Nanobody replacements against an IS110 family transposase

The surface covered by the starting nanobody was a largely hydrophobic patch of an IS110 family transposase from Pseudomonadota, made up of an exposed strand edge and the helices beside it. All structures and outcomes here are model predictions, and none has been checked by experiment.

Target, possibly a single domain of the protein: MQVLYPRCAGLDVHKDTIVACVRCVSAPTHQEVRSFESTTGGLLALADWLAAHACTHVAMEATGIYWKPVWHILE

Starting nanobody: QVQLQESGGGLVQAGGSLRLSCAASGRISSINLIGWYRQAPGKERELVATIVKNGNTYYADSVRGRFTIARDNAKNTVYLQMNSLNPEDTAVYYCNALKIDEEILMIYFYWGQGTQVTVSS

Backbone model:
């Protein structure tokens, strides 16, 4: 059984954009979707948005090599 | 698993200074973002300052020029130097770490328990 956390998110990472979906497992379960730029400012805004939703676990989905160059902005 | 423990909070008069510490149980050099959030009663938790793995720092506009974040990899600790404090800085301050696991494409958020900062007029 996959571990399911009550407040988690999924990221779809593209070259210039990150589409984030936060999922809150409650009654009822609901989701919120928001897009961020793949820039330093956008990544900080994304991190802040995830923190405001009390996310603990975030999965990334990326085609090819885009997730690495995007997240290296923060390295 | 990363565990974070804040310290250094307390009561201080307006215009004063405090230095907060965040001790980490894991290697702090492997953490992608580490920083401070704060939450005043009845308000949402807000970003105060963050330091990225490469050493760059970022601050909320409300604290820019007054607060300084610094990382000490040898002590596995992040500090927040808070100068020129005013009553609006009163809040619980939380340490937060964001770690990326590139092998499984996961991002983990870790939170400390918080430390109270109270600034009296």
């Amino acid at each position: 059984m996959q571990v399911l956390y009550p407040r988690c998110a999924g990221l779809d990472v593209h070259k210039d954009t990150i589409v984030a979906c936060v999922r809150c497992v409650s009654a009822p379960t609901h989701q919120e979707v928001r897009s961020f730029e793949s820039t330093t400012g956008g990544l900080l805004a994304l991190a802040d948005w995830l923190a405001a939703h009390a996310c603990t676990h975030v999965a990334m989905e990326a085609t090819g090599i885009y997730w690495k160059p995007v997240w290296h902005i923060l390295e | 698993q990363v565990q974070l423990q804040e310290s250094g909070g307390g009561l201080v008069q307006a215009g004063g200074s405090l230095r907060l510490s965040c001790a980490a149980s894991g290697r702090i050099s492997s953490i992608n973002l580490i920083g401070w959030y704060r939450q005043a009663p009845g308000k949402e938790r807000e970003l105060v300052a963050t330091i990225v793995k490469n050493g760059n720092t970022y601050y909320a506009d409300s604290v820019r020029g007054r607060f300084t974040i610094a990382r000490d990899n040898a002590k596995n600790t992040v500090y927040l130097q808070m100068n020129s404090l005013n009553p609006e800085d009163t809040a619980v301050y939380y340490c937060n770490a964001l770690k990326i696991d590139e092998e499984i494409l996961m991002i983990y958020f870790y939170w400390g328990q918080g430390t109270q900062v109270t600034v009296s007029s």

Numbering runs sequentially along each chain, without an antibody scheme. At the start, CDR3 paired with the target's T56, V58 and M60 through backbone hydrogen bonds and lay against its W67 and W71. CDR1 and CDR2 reached the target's L44, L74 and E75, while the framework rested on its A51. All replacements were in the binder.

Trial 1. K53->Y + L105->M + M106->S was predicted to weaken binding, and the complex could not be modelled with confidence. The original side chains had touched the target's E75, M60, W67 and H57 to A59. Serine may have covered the strand poorly, but no single replacement could be blamed.

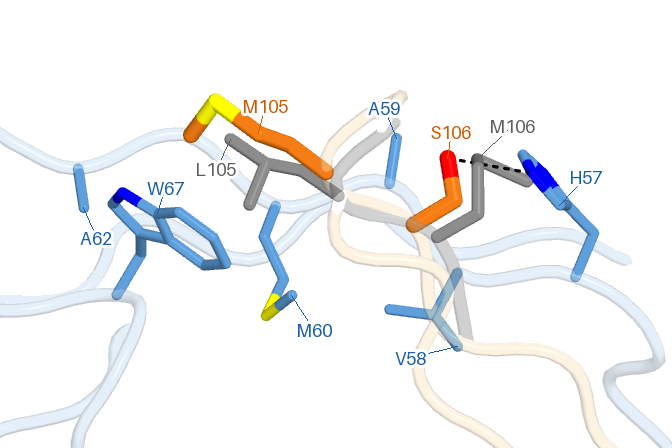
L105->M and M106->S near the target's H57 to M60 and W67, with old side chains gray, new ones orange and target residues blue. These views use one predicted model apiece and draw its polar contacts as dashes; a bond that most other predictions lack is treated as absent in the text.

Trial 2. With N32->E, predicted affinity increased, and this became the working design. The CDR1 asparagine had only grazed the target's L74 and E75, whereas glutamate packed against E75 despite their like charges. Binder K53 gained a salt bridge to E75 and binder N54 a hydrogen bond to the target's L74 backbone, so the benefit may have been indirect.

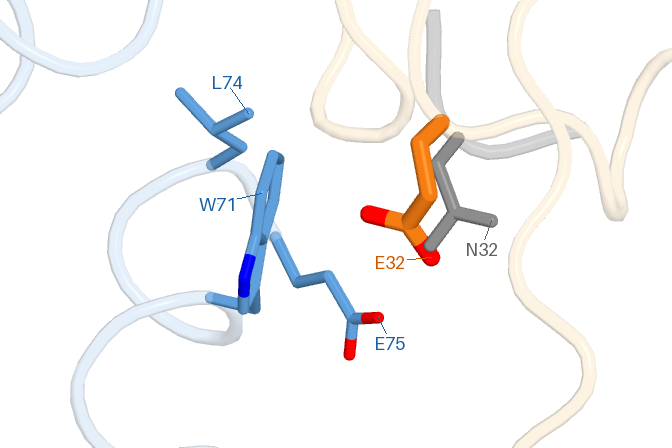
N32->E beside the target's W71, L74 and E75.

Trial 3. F109->W ranked far worse, with no reliable placement of the binder. This CDR3 phenylalanine had sat among the target's L50, A51, T56 and V58, where the larger indole probably lacked room.

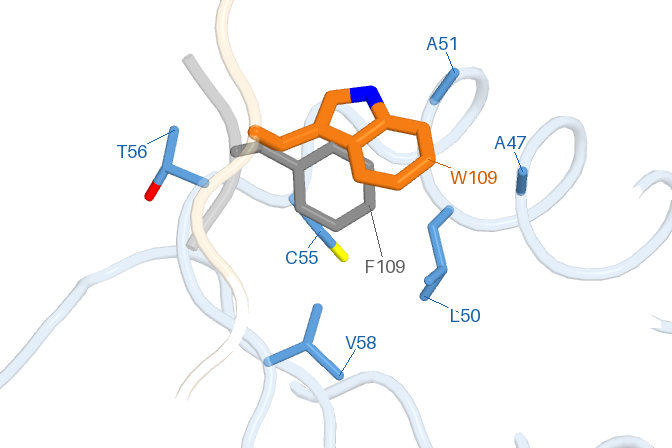
F109->W among the target's L50, A51, T56 and V58.

Trial 4. Y58->F left predicted binding about the same and was not kept. Either ring at this CDR2 position lay on the target's T40 and L44, suggesting that the hydroxyl contributed little.

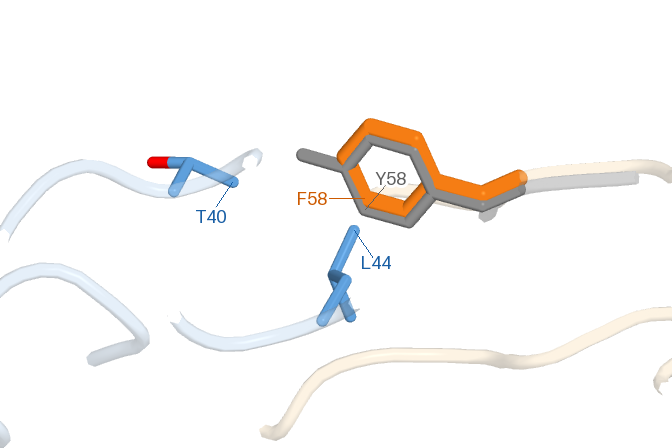
Y58->F next to the target's T40 and L44.

Trial 5. Predicted binding was weaker with N54->L, and the binding geometry was uncertain. In CDR2, asparagine had hydrogen-bonded to the backbone of the target's L74 and touched E75. Leucine has no polar side-chain group, which may explain the loss.

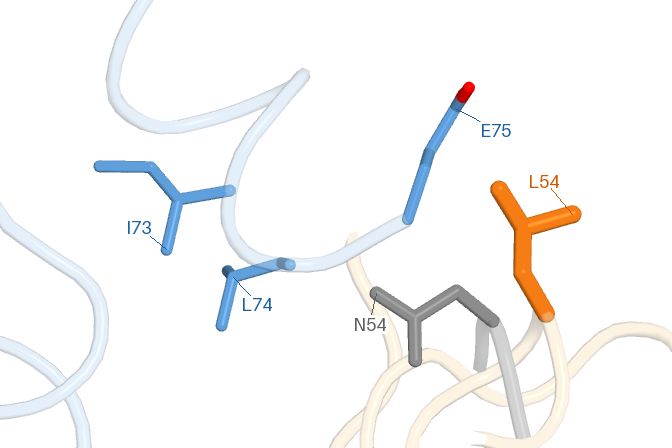
N54->L near the target's L74 and E75.

Trial 6. I107->V ranked worse and gave no trustworthy model of the complex. Isoleucine had paired its backbone with the target's V58 and packed against V58, M60 and W71. Valine, one carbon shorter, presumably filled that space less well.

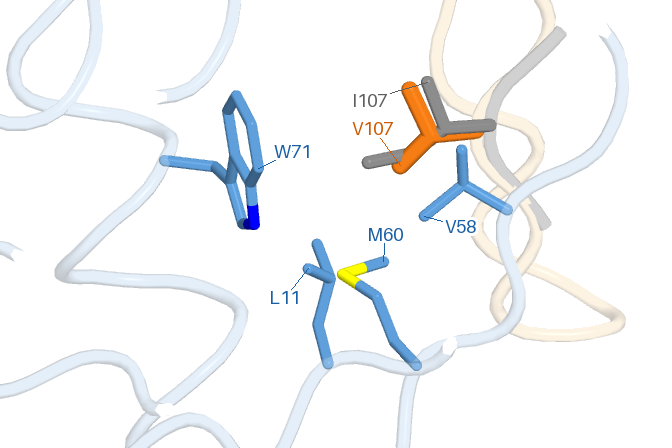
I107->V among the target's L11, V58, M60 and W71.

Trial 7. E32->N + Y58->R + I100->V was predicted to strengthen binding greatly, and all three were carried forward. Arginine kept contact with the target's L44 and added a salt bridge to D48, while valine, like isoleucine, lay on W71. Restoring N32 removed the like-charge pairing with E75, though binder K53 lost its salt bridge there. Framework E44 and R45 also reached the target's A52 and A54. The D48 bridge was a plausible contributor, but this trial did not isolate it.

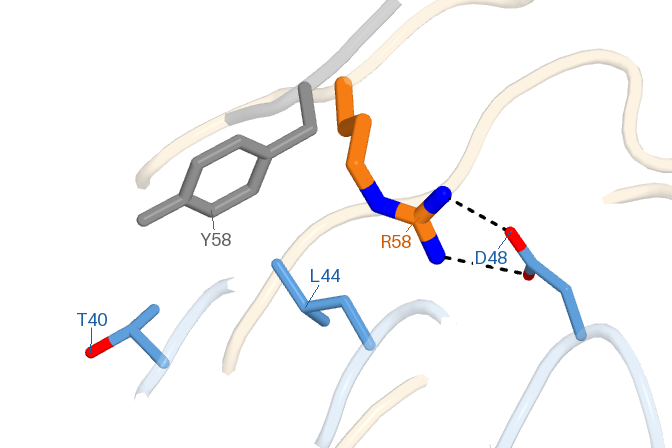
Y58->R with the target's T40, L44 and D48.

Trial 8. Predicted affinity increased with V52->F + L98->F + L105->P, giving a new working design. Binder F52 added the target's L44 to the existing L74 contact. Binder L98 had hardly reached the target's A47, but F98 packed on A47, W71 and L74. Proline preserved the backbone hydrogen bond to M60 and the packing on M60 and W67. Fuller hydrophobic coverage and a stiffer CDR3 could both have helped.

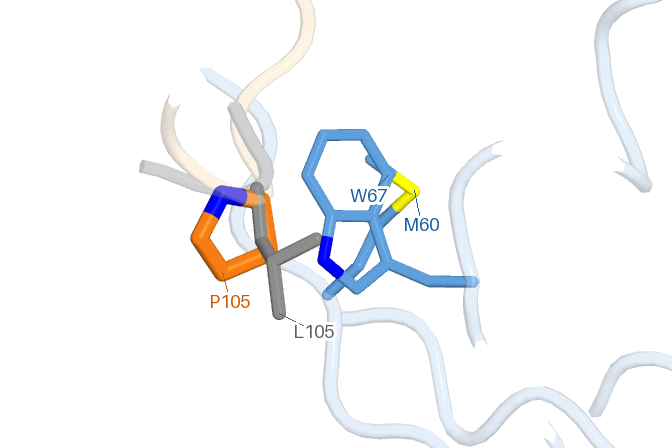
L105->P against the target's M60 and W67.

Trial 9. R58->N was predicted to weaken binding. Asparagine lost the salt bridge to the target's D48 and scarcely reached L44, suggesting that arginine's length and charge were useful here.

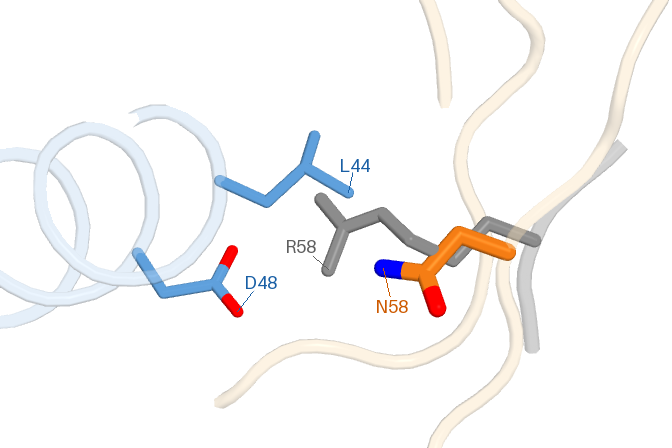
R58->N near the target's L44 and D48.

Trial 10. L33->R + I107->T + F109->Y ranked far worse. Arginine gave up leucine's packing on the target's L44, and threonine kept W71 but lost the packing on V58 and M60. Tyrosine gained a hydrogen bond to the target's A47 backbone while packing less widely. Each replacement brought a polar group to a hydrophobic surface, a likely shared cost.

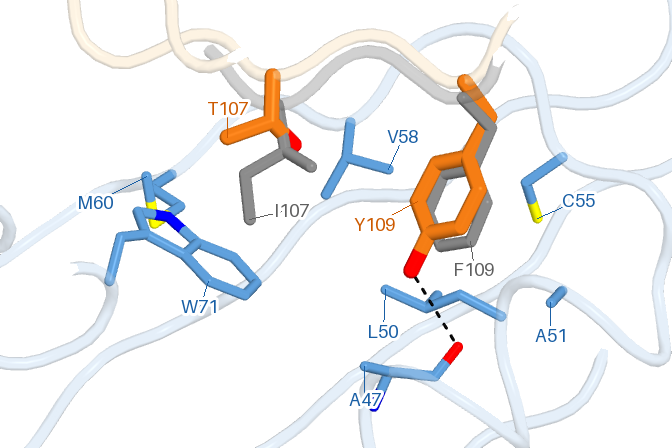
F109->Y and I107->T with the target's A47, L50, V58, M60 and W71.

Trial 11. For K53->Q + N54->R + Y108->A, predicted binding was weaker. Both CDR2 positions still touched the target's E75, but arginine made no salt bridge. Alanine lost tyrosine's packing on the target's H57, and binder M106 and F109 slipped off V58. Poorer strand coverage may have contributed.

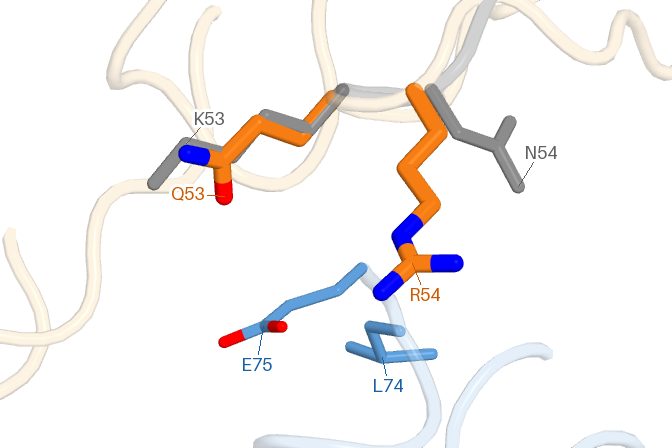
K53->Q and N54->R beside the target's L74 and E75.

Trial 12. Predicted affinity decreased with P105->Q. The backbone hydrogen bond to the target's M60 survived, but contact with W67 disappeared, along with some CDR1 and CDR2 packing. A flexible, polar side chain apparently suited this spot less than proline's compact ring.

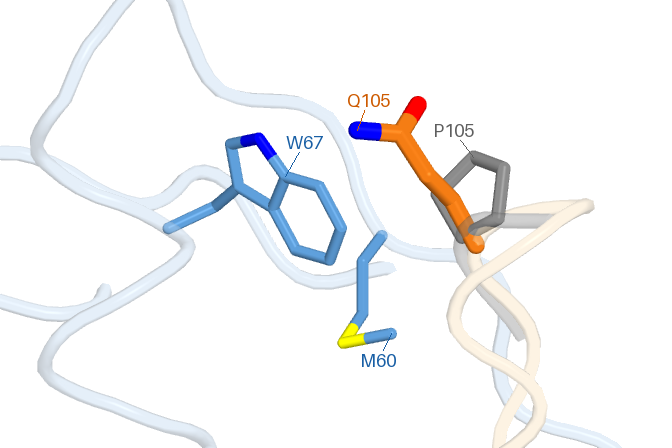
P105->Q by the target's M60 and W67.

Trial 13. L33->M + P105->M + I107->V ranked worse. All three positions kept their target partners, and M105 even added E61, although binder E102 lost a backbone hydrogen bond to the target's K68. The contacts explained little, but valine at 107 had also ranked worse alone.

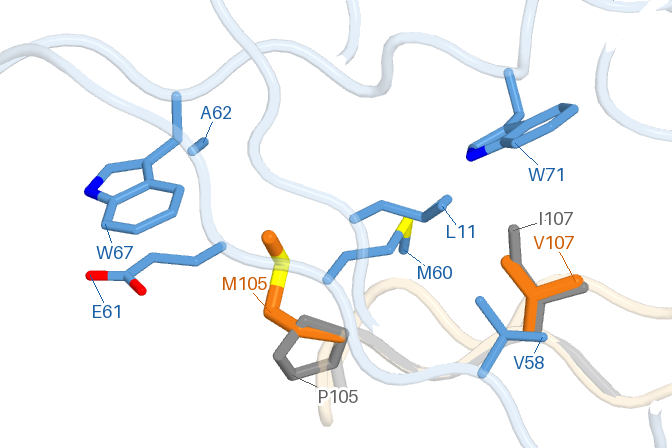
I107->V and P105->M with the target's V58, M60, E61, W67 and W71.

Trial 14. Predicted binding was much weaker with R58->Y. Tyrosine still lay on the target's L44, but the salt bridge to D48 was gone, as were binder Y37's hydrogen bond to D48 and the framework contacts with A52 and A54. This lone reversal supported arginine as a major contributor in trial 7.

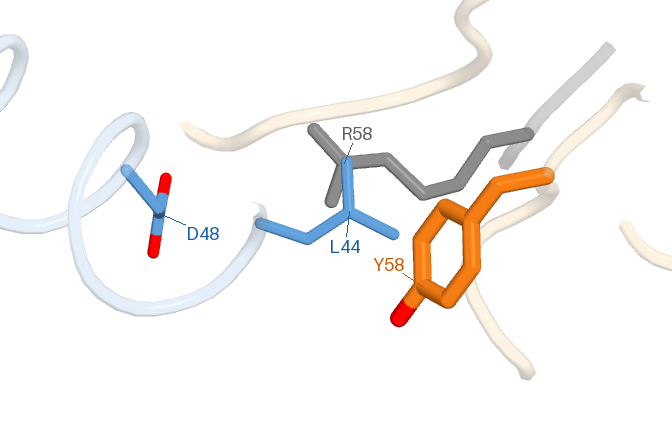
R58->Y next to the target's L44 and D48.

Trial 15. F109->L was predicted to strengthen binding and entered the working design. Leucine retained the backbone hydrogen bond to the target's T56 and the packing on L50 and A51, while giving up that on A47, C55, T56 and V58. Lost contacts could not explain a gain; perhaps the smaller side chain fitted with less strain, consistent with the result for tryptophan.

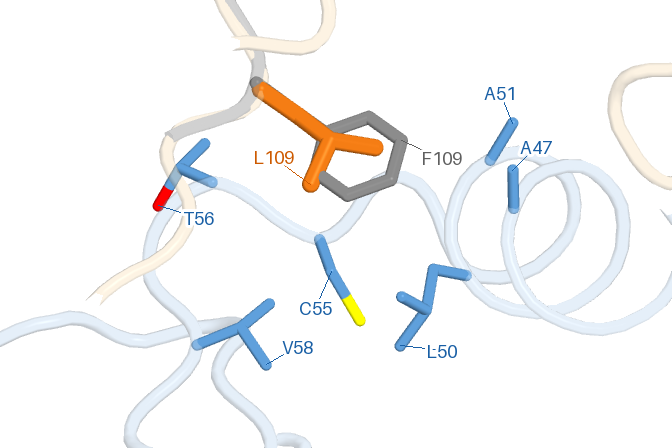
F109->L among the target's A47, L50, A51, T56 and V58.

Trial 16. With L33->K + F52->W + P105->I, predicted affinity decreased sharply. Lysine traded packing on the target's L44 for a salt bridge to D48, and tryptophan added contact with A47. Isoleucine still touched M60 and W67 but lacked the backbone hydrogen bond to M60. The new contacts seemingly could not offset the lost packing and strand pairing.

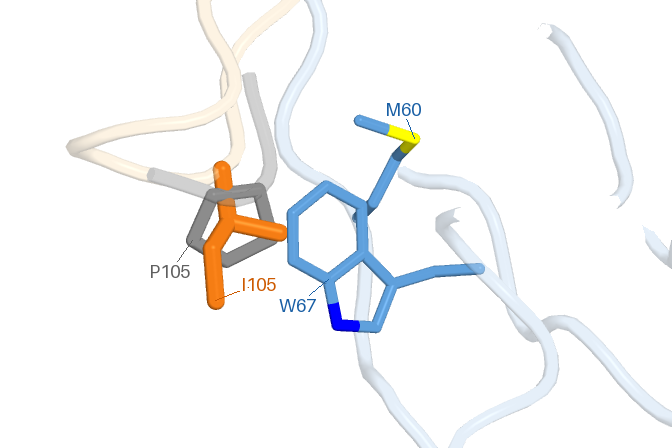
P105->I against the target's M60 and W67.

Trial 17. L33->M + F98->Y + L109->I ranked worse. Methionine shifted from the target's L44 to L74. Tyrosine hydrogen-bonded to the A47 backbone but left W71 and L74. Isoleucine exchanged A51 for C55, T56 and V58, while binder I107 lost its packing on V58. Any of these shifts could have been responsible.

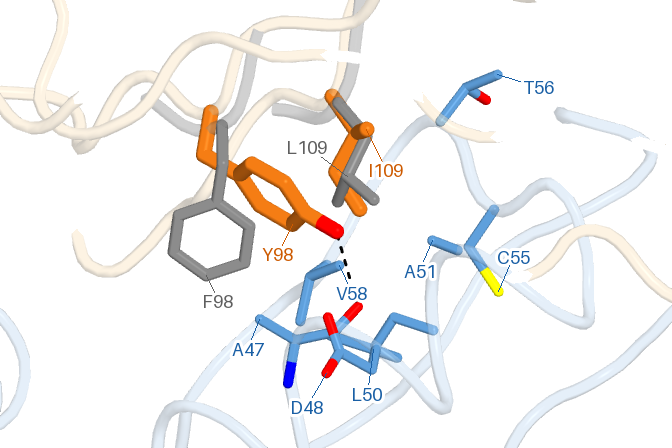
L109->I and F98->Y with the target's A47, L50, A51, C55 and V58.

The best design came from trial 15 and carried V52->F + Y58->R + L98->F + I100->V + L105->P + F109->L. It ranked far better than the start, with a confidently modelled interface.

Final nanobody: QVQLQESGGGLVQAGGSLRLSCAASGRISSINLIGWYRQAPGKERELVATIFKNGNTRYADSVRGRFTIARDNAKNTVYLQMNSLNPEDTAVYYCNAFKVDEEIPMIYLYWGQGTQVTVSS

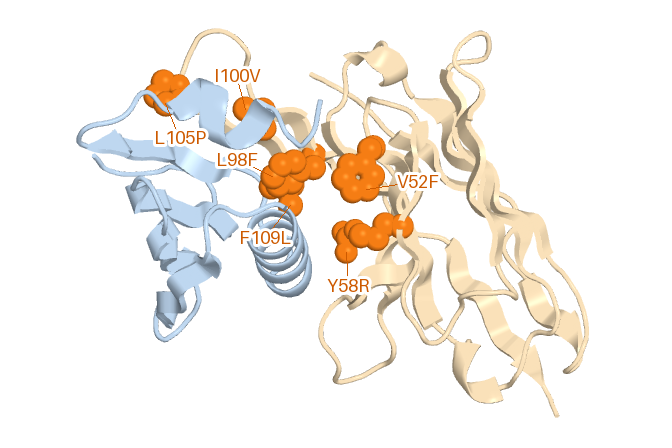
The whole final complex, with the target pale blue, the binder pale orange and side chains that differ from the start as orange spheres.

The predictions favor a CDR3 that pairs its backbone with the target's T56, V58 and M60 and presents well-fitted hydrophobic side chains: proline at 105 against W67, isoleucine at 107 against M60 and W71, and leucine at 109 against L50 and A51. The clearest electrostatic preference is for arginine at binder position 58, lying over the target's L44 and pairing with D48. Binder L33, F52 and F98 cover the target's L44, A47, W71 and L74, though their individual contributions were never isolated.

The predictions argue against a bulkier ring at binder position 109, a shorter side chain at 107, glutamine at 105, leucine at 54 and a neutral residue at 58. Less certainly, they also disfavor charge at 33 and added hydroxyls at 98 or 109, where new polar contacts came at the expense of hydrophobic packing.